Editing an antibody Fv against a bacterial polyketide cyclase/dehydrase

The surface covered by this antibody spanned several strands of a bacterial polyketide cyclase/dehydrase, a short stretch of loop and a neighbouring helix. The strands mixed hydrophobic and charged side chains, while the helix was rich in positive charge.

The target sequence: MHHIESMIRIYAPCEKVWQVLTDFESYPNWNPFIKSISGELKLGRKLQVKILPPNEKEMSFSPTIIRTLAGREIRWSGKFLIKGLFDGEHYFELEQIDEHTTLFVQGEYFSGLLVGLMSGILEKTKMGFQHMNRALKKTCES

The starting heavy and light variable domains: VH: EVQLVESGGGLVQPGGSLRLSCAASGLTFKYDVMSWVRQAPGKGLEWVSVFVNPSNTKNADSVKGRFTISRDNSKNTLYLQMNSLRAEDTAVYYCARDDGIKPFAVWGQGTTVTVSS VL: DIQMTQSPSSLSASVGDRVTITCRASQSVLYSLNWYQQKPGKAPKLLIYAVSYLLSGVPSRFSGSGSGTDFTLTISSLQPEDFAIYYCQEDLDIETLGTFGPGTKVDIK

The predicted pose of the binder on its target:
Amino acid sequence: MHHIESMIRIYAPCEKVWQVLTDFESYPNWNPFIKSISGELKLGRKLQVKILPPNEKEMSFSPTIIRTLAGREIRWSGKFLIKGLFDGEHYFELEQIDEHTTLFVQGEYFSGLLVGLMSGILEKTKMGFQHMNRALKKTCES
Amino acid sequence: EVQLVESGGGLVQPGGSLRLSCAASGLTFKYDVMSWVRQAPGKGLEWVSVFVNPSNTKNADSVKGRFTISRDNSKNTLYLQMNSLRAEDTAVYYCARDDGIKPFAVWGQGTTVTVSS
Amino acid sequence: DIQMTQSPSSLSASVGDRVTITCRASQSVLYSLNWYQQKPGKAPKLLIYAVSYLLSGVPSRFSGSGSGTDFTLTISSLQPEDFAIYYCQEDLDIETLGTFGPGTKVDIK
């Protein structure tokens, strides 16, 4: 199992960060990594997600929401190939540090038989997280 | 109250090694970020290394491949293993910690490393 | 990499003077710009984070302003304890090493 995680300090209230993060329709306007995302933000529902990792082609997924806690967390799970070969669990977490500052964390757990062979895409995926983190920060602080 | 105490500095020959320690006391945050910052004599501050978690560390290009940051959570202690030391590594080395989210809110007193023949 | 510059590199001032120090980043750092004070033989001390937020216990004569690439630290009425070196620093991304400016020395006239 591999784990990648990234974080960024956003100088905005947690409510503002949550509003931007959950306004799925606006993702194409600001998010350089998650090019589109749609569906209901409810436990057990499937989302339609399109990502563009740096220097890669777009990839589409239909993950299932496995946890949502308003103002604090979104977590989803899905497979990239046949189940058990390359599976992922993605999360967004928000922690309000003070009235003007939010810590935004996103990460992913990768598992399955092929994870060791795909180390290059994992590194590019982490770069994608970091690009998204900066874009979210810019959007929230403007 | 959070306190940081550095140790392990000293005089060392070029090519030698030292291990710096930073003992931390006080509360530990979920996302506890600690760093080493150095200051050469009469010069400014340089952020040398950062420890976010065991899978997420970064070193400055000037020390990449020579310095390794690590943390022992059971002792609440940050380490900087310095190998292949050079004259330009001569500096006061500070341990610094984010106060939850505020960057470098807490600093240690510094420990001096002198690399000289 | 982000390069940071400060102006002036040094200045001499009298108690009661208004002091202004500028910091410039080679690219936008948004609001991720912090100010530190360092006295001789001491560790740096954080004064201001996120451009303009004073830490608890920092005197109100200190203020910060600016945006994007250009930032200013102001001391409205210089006091004897304010003679020090002042550094700006960007921390746009806490997982990458940020850059300190070269510092501005404030000396007694």
């Amino acid at each position: 199992m591999h784990h990648i995680e990234s974080m960024i300090r956003i100088y905005a209230p947690c409510e503002k960060v949550w509003q931007v993060l959950t306004d799925f329709e606006s993702y194409p306007n600001w998010n350089p990594f998650i090019k589109s995302i749609s569906g209901e933000l409810k436990l057990g529902r499937k989302l339609q997600v399109k990502i563009l990792p740096p220097n890669e082609k777009e990839m589409s997924f239909s993950p299932t929401i496995i946890r949502t806690l308003a103002g604090r967390e979104i977590r989803w799970s899905g497979k990239f190939l046949i189940k058990g070969l390359f599976d992922g669990e993605h999360y967004f977490e928000l922690e309000q540090i003070d009235e003007h500052t939010t810590l935004f964390v996103q990460g992913e757990y990768f598992s399955g038989l092929l994870v060791g062979l795909m180390s290059g895409i994992l590194e590019k995926t982490k770069m994608g997280f970091q690009h998204m983190n900066r874009a979210l920060k810019k959007t929230c602080e403007s | 109250e959070v306190q940081l105490v550095e140790s392990g500095g000293g005089l060392v020959q070029p090519g030698g090694s030292l291990r710096l320690s930073c003992a931390a006391s006080g509360l530990t945050f979920k996302y506890d970020v600690m760093s080493w910052v150095r200051q050469a004599p009469g010069k400014g501050l340089e952020w040398v290394s950062v420890f976010v978690n065991p899978s997420n560390t970064k070193n400055a290009d000037s020390v990449k491949g020579r310095f390794t940051i690590s943390r022992d959570n059971s002792k609440n202690t940050l380490y900087l293993q310095m190998n292949s030391l050079r004259a330009e590594d001569t500096a006061v080395y500070y341990c610094a910690r984010d106060d939850g989210i505020k960057p470098f809110a807490v600093w240690g007193q510094g420990t001096t490393v002198t690399v000289s023949s | 990499d982000i390069q940071m510059t400060q102006s002036p590199s040094s200045l001499s001032a009298s108690v009661g003077d208004r002091v202004t120090i500028t910091c410039r980043a080679s690219q936008s750092v948004l609001y991720s710009l912090n100010w530190y004070q360092q006295k001789p033989g001491k560790a740096p001390k954080l004064l201001i984070y996120a451009v303009s937020y004073l830490l608890s216990g920092v005197p109100s004569r200190f203020s910060g302003s600016g945006s994007g690439t250009d930032f200013t630290l102001t001391i409205s009425s210089l006091q004897p304890e304010d003679f020090a070196i002042y550094y700006c620093q960007e921390d746009l991304d806490i997982e990458t090493l940020g850059t300190f400016g070269p510092g501005t020395k404030v000396d007694i006239k």

Residues are numbered sequentially along each chain. Nothing here was measured: the structures were predicted, and each change in binding reflects how a model judged that variant's interface. Every mutant was built on the best design so far, which we will call the template.

Mutant 1. Light Tyr31, in CDR-L1, went to Arg, and predicted affinity rose. The tyrosine had only grazed target Tyr11 and Glu141, and the arginine did the same. A positive charge near that glutamate may have helped, but no salt bridge appeared, so the contacts left the gain unexplained. Arg31 entered the template.

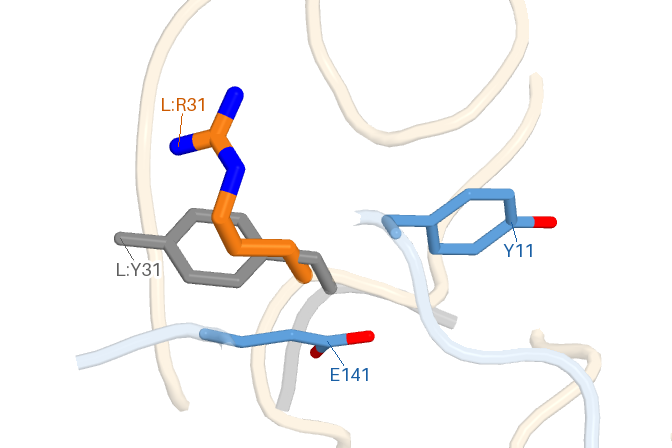
Light Tyr31 to Arg, with the old side chain in gray, the new one in orange, and target Tyr11 and Glu141 in blue. Only one of the repeated predictions is pictured each time, with dashes for its possible hydrogen bonds; the text counts only contacts that most of the models share.

Mutant 2. Changing light Tyr53 to Asn, in CDR-L2, made the antibody more likely to bind, by the model. The ring had rested against target His100, whereas the asparagine found no lasting partner. Light Tyr49 also lost its packing on target Tyr11, while light Glu95 gained a hydrogen bond to target Gln130. Perhaps the smaller residue let the Fv settle differently. Asn53 was kept.

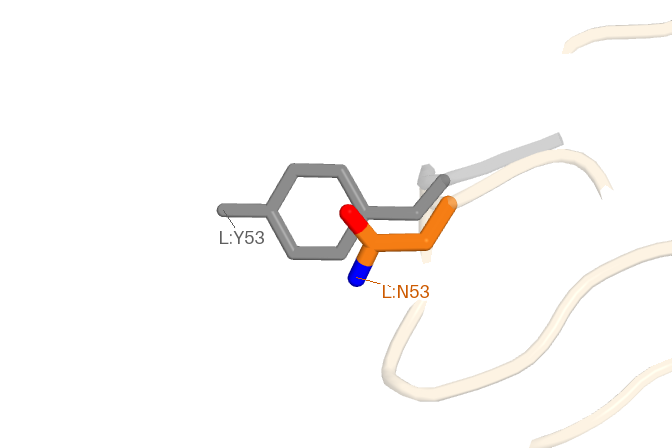
Light Tyr53 to Asn, with the old binder laid onto the new pose and no target residue near enough to be drawn.

Mutant 3. With heavy Asn53 changed to Asp, in CDR-H2, predicted affinity fell. The asparagine had hydrogen-bonded to target Glu5. Aspartate lacks the amide donor and would face a like charge, which probably explains why it held no contact. The bond from heavy Asn56 to target Lys126 also went, and new contacts elsewhere did not compensate. The template stood.

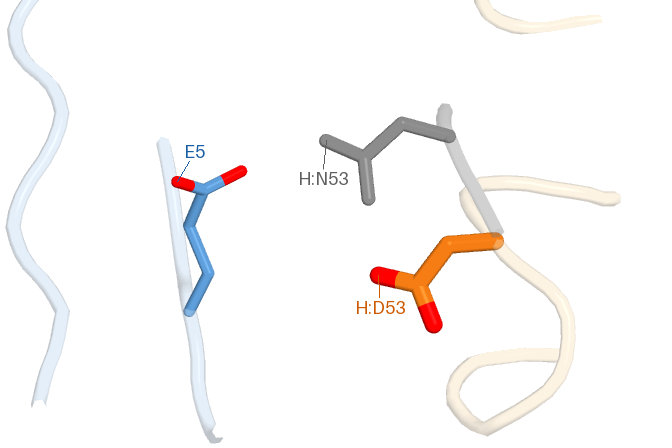
Heavy Asn53 to Asp, shown with target Glu5.

Mutant 4. This one combined light Ser32 to Phe, in CDR-L1, with light Leu92 to Tyr, in CDR-L3. It was far less likely to bind, by the model, and was dropped. The serine had hydrogen-bonded to target Lys137, and the leucine had lain against Arg134 and Lys137. Afterwards, the model could not place the antibody with confidence. Two rings may have crowded the helix, though neither edit could be blamed alone.

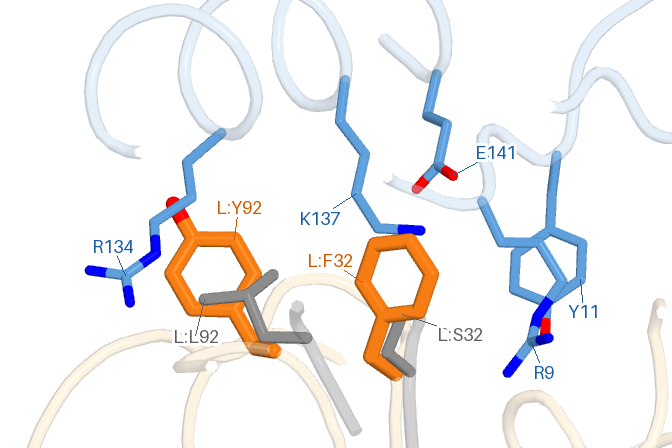
Light Ser32 to Phe and Leu92 to Tyr, laid onto the earlier pose beside target Arg9, Tyr11, Arg134, Lys137 and Glu141.

Mutant 5. Heavy Tyr31 to His, in CDR-H1, left predicted affinity about level. The tyrosine had packed against target Met7, Glu95 and Leu103. Histidine still covered the methionine and leucine, and it hydrogen-bonded to the glutamate. It looked like an even trade, and the template kept its tyrosine.

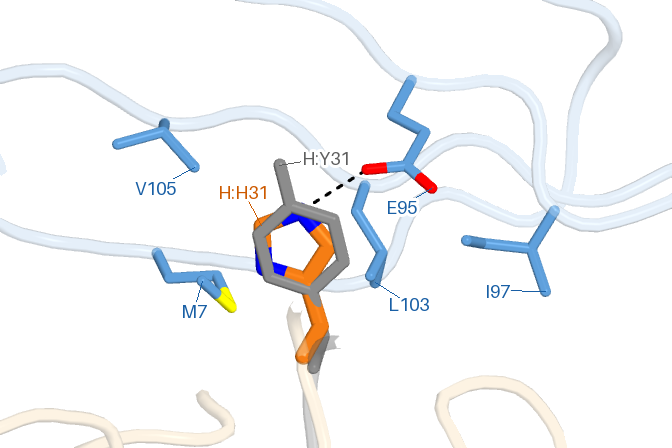
Heavy Tyr31 to His, among target Met7, Glu95, Ile97 and Leu103.

Mutant 6. Heavy Gly100 went to Phe in CDR-H3, and light Thr96 went to Tyr in CDR-L3. The pair was about as likely to bind as the template, by the model. Where glycine had hardly reached the target, phenylalanine lay on Met7, Ile97 and Leu103. The light-chain edit exchanged a hydrogen bond to target Arg134 for packing and a hydrogen bond at Gln130. However, heavy Asn53 and Asn56 lost their bonds to target Glu5 and Lys126, so gains and losses may have cancelled. Neither edit was kept.

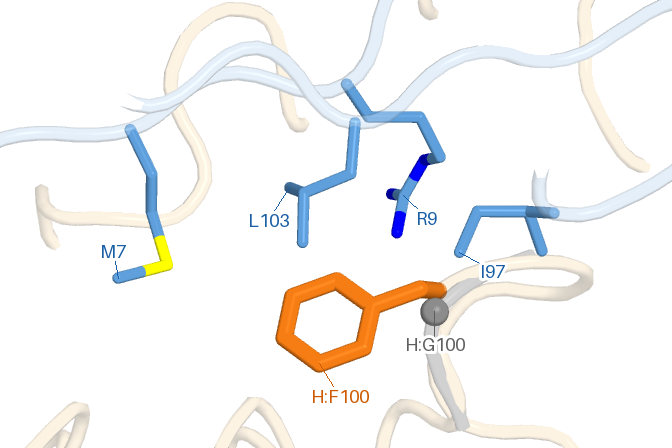
Heavy Gly100 to Phe, against target Met7, Arg9, Ile97 and Leu103.

Mutant 7. Light Asp93 to Asn, in CDR-L3, sent predicted affinity sharply down. The aspartate had formed a salt bridge with target Arg134. The neutral amide only brushed that arginine and Ile8, and heavy Tyr31 came off target Met7. The likely cost was giving up a charge pair with nothing in its place. Asp93 stayed.

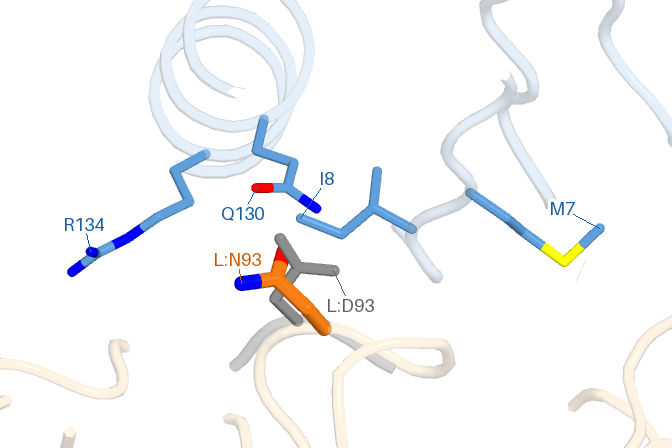
Light Asp93 to Asn, near target Ile8, Gln130 and Arg134.

Mutant 8. When light Leu92 went to Arg, in the same loop, the antibody became much less likely to bind, by the model. Leucine had packed on target Arg134 and Lys137, whose long stems offer hydrocarbon surface. The new arginine put a positive charge close to Arg134, and repulsion was a plausible result. Across the interface, the heavy-chain bonds to target Glu5 and Lys126 also disappeared. The edit was discarded.

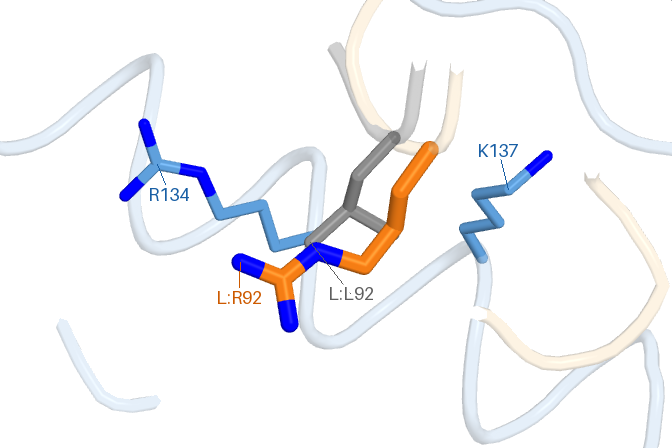
Light Leu92 to Arg, beside target Arg134 and Lys137.

Mutant 9. Heavy Asn53 to Gly, in CDR-H2, came together with light Leu30 to Tyr, in CDR-L1. Predicted affinity fell steeply. Glycine gave up the hydrogen bond to target Glu5, while the tyrosine packed on target Lys137 and Lys138 as leucine had. The missing bond echoed mutant 3, but the two edits could not be separated, and both were set aside.

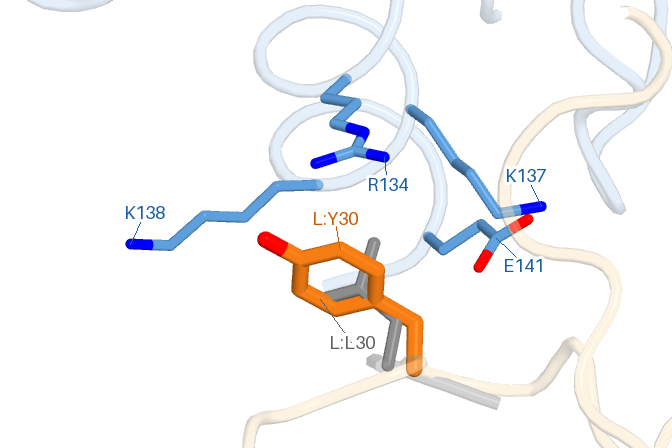
Light Leu30 to Tyr, with target Arg134, Lys137, Lys138 and Glu141.

Mutant 10. With heavy Ile101 to Thr in CDR-H3 and light Asp93 to Thr in CDR-L3, predicted affinity was essentially unchanged. The isoleucine had packed on target Ile97 and Asp98, which its replacement only skimmed. Light Thr93 lost the salt bridge but packed against target Ile8 and Arg134, as asparagine had not. That packing may have stood in for the charge pair, although the other edit clouded the comparison. The template remained as it was.

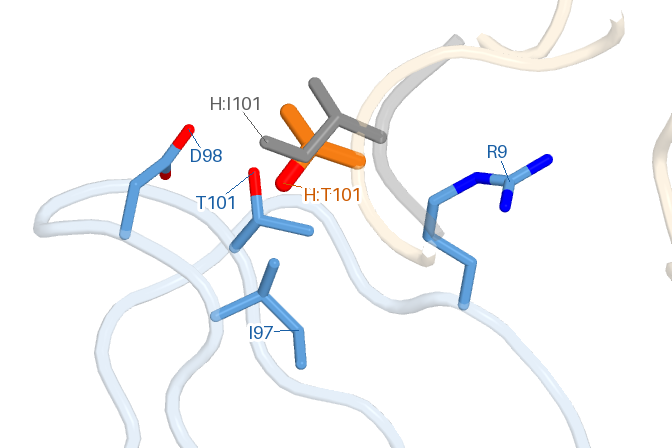
Heavy Ile101 to Thr, near target Arg9, Ile97, Asp98 and Thr101.

Mutant 11. Heavy Tyr31 to Ser, in CDR-H1, made binding neither clearly more nor less likely, by the model. The packing on target Met7, Glu95 and Leu103 vanished, and heavy Ile101 picked up a backbone hydrogen bond to target Tyr11. Taken with mutant 5, this suggested that the ring was dispensable despite its contacts. Serine was not carried forward.

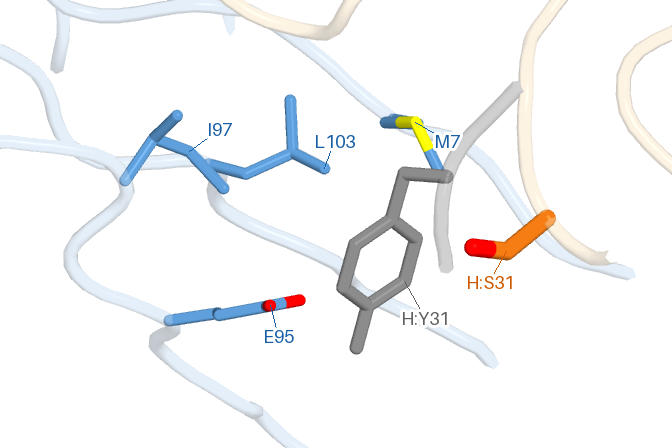
Heavy Tyr31 to Ser, facing target Met7, Glu95, Ile97 and Leu103.

Mutant 12. Two neighbours in CDR-L3 were shortened, light Ile94 to Val and light Glu95 to Asp, and predicted affinity went up. Valine preserved the packing on target Met7, Ile8 and Arg9 and added a backbone-to-backbone hydrogen bond with Met7. Aspartate still packed on Ser6 and Met7 and bonded to the Met7 backbone, though the bond to Gln130 was lost. The shorter pair may have let the loop fit more snugly along the strand. Neither edit was tested alone, and both joined the template.

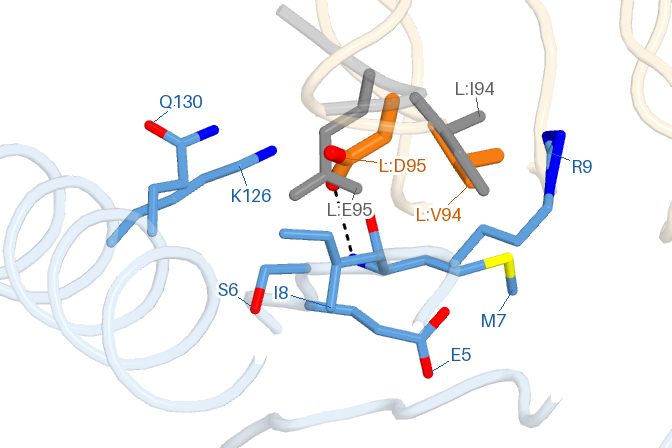
Light Ile94 to Val and Glu95 to Asp, along target Ser6, Met7, Ile8 and Arg9, with Gln130 nearby.

Mutant 13. Heavy Gly100 to Leu, in CDR-H3, left predicted affinity roughly where it was. Leucine retained the backbone hydrogen bond that glycine now made to target Arg9, and added packing on Ile97 and Leu103. Meanwhile, heavy Lys30 lost its salt bridge to target Glu95, and heavy Tyr31 left Leu103. As in mutant 6, added bulk seemed to trade one set of contacts for another. Glycine stayed.

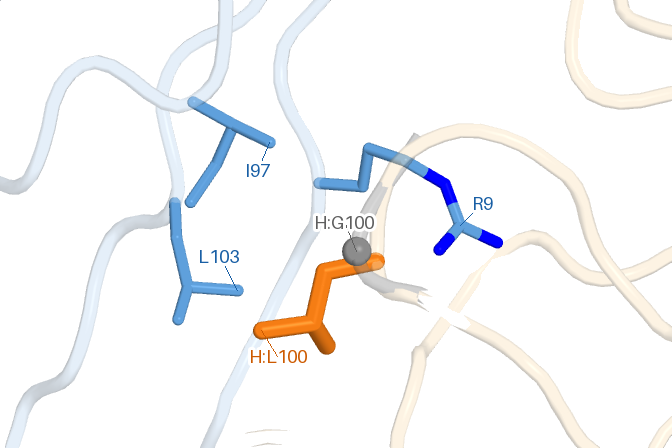
Heavy Gly100 to Leu, with target Arg9, Ile97 and Leu103.

Mutant 14. Light Asp93 to Val and light Asp95 to Ser, both in CDR-L3, left the antibody far less likely to bind, by the model. The first aspartate had paired with target Arg134, and the second had held Ser6 and Met7. No reliable arrangement of the complex emerged without them. Disturbing both attachments at once may have been too much, but their separate costs were unknown. The pair was rejected.

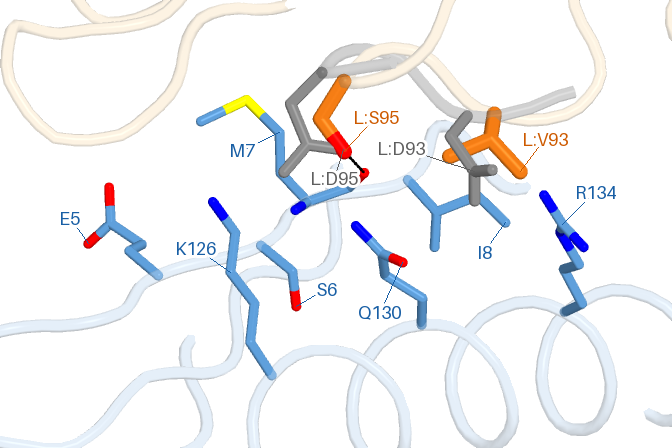
Light Asp93 to Val and Asp95 to Ser, shown with target Ser6, Met7, Ile8 and Arg134.

Mutant 15. Light Leu30 went to Gly, in CDR-L1, and predicted affinity dropped. Leucine had covered target Lys137 and Lys138, whereas glycine made only a glancing contact with Glu141. Lost packing on the helix was the simplest explanation, and the leucine was retained.

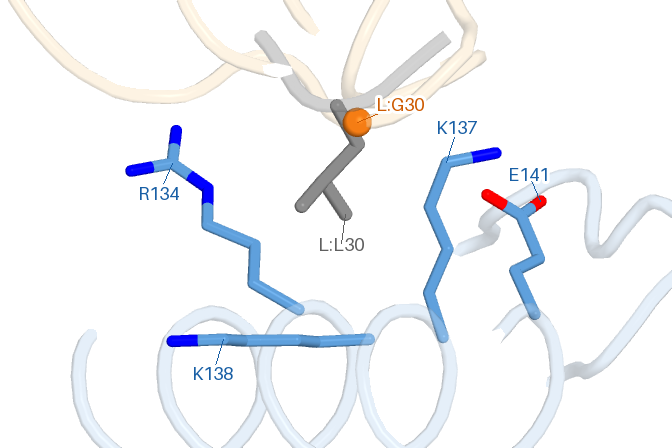
Light Leu30 to Gly, beside target Lys137, Lys138 and Glu141.

The best design overall was mutant 12, carrying four light-chain edits: Tyr31 to Arg, Tyr53 to Asn, Ile94 to Val and Glu95 to Asp. Its predicted affinity was far above that of the starting antibody, and the model was confident of its interface.

The final sequences: VH: EVQLVESGGGLVQPGGSLRLSCAASGLTFKYDVMSWVRQAPGKGLEWVSVFVNPSNTKNADSVKGRFTISRDNSKNTLYLQMNSLRAEDTAVYYCARDDGIKPFAVWGQGTTVTVSS VL: DIQMTQSPSSLSASVGDRVTITCRASQSVLRSLNWYQQKPGKAPKLLIYAVSNLLSGVPSRFSGSGSGTDFTLTISSLQPEDFAIYYCQEDLDVDTLGTFGPGTKVDIK

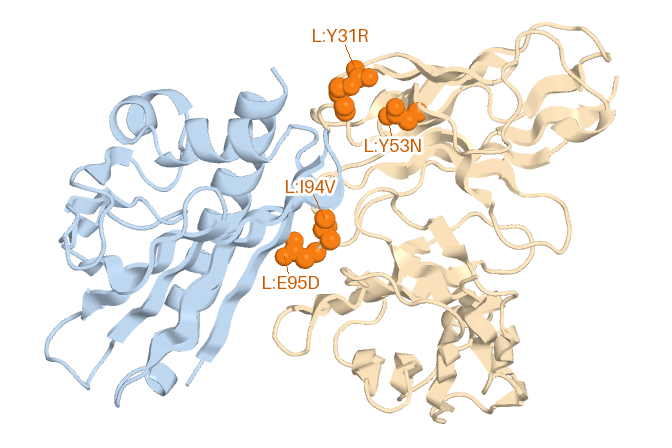
The final complex, with the target in pale blue, the binder in pale orange and the side chains that differ from the start as orange spheres.

So what did this target want? The predictions favored a CDR-L3 fitted closely to the strand around target Met7, with the shorter pairing of light Val94 and Asp95. Against the helix, they favored uncharged packing from light Leu30 and Leu92, and an aspartate at light 93 for target Arg134, although threonine was tolerated there in one double mutant. They also favored heavy Asn53 as a hydrogen-bond donor to target Glu5, and, for less evident reasons, light Arg31 and Asn53. Heavy Asp98 and light Asp91 formed salt bridges with target Arg9, but were never varied.

Heavy positions 31 and 100 accepted quite different side chains without a predicted gain. The changes to avoid, by the model, were like charges facing target Glu5 or Arg134, glycine at light 30, asparagine at light 93, rings at light 32 and 92 together, and the joint loss of the aspartates at light 93 and 95.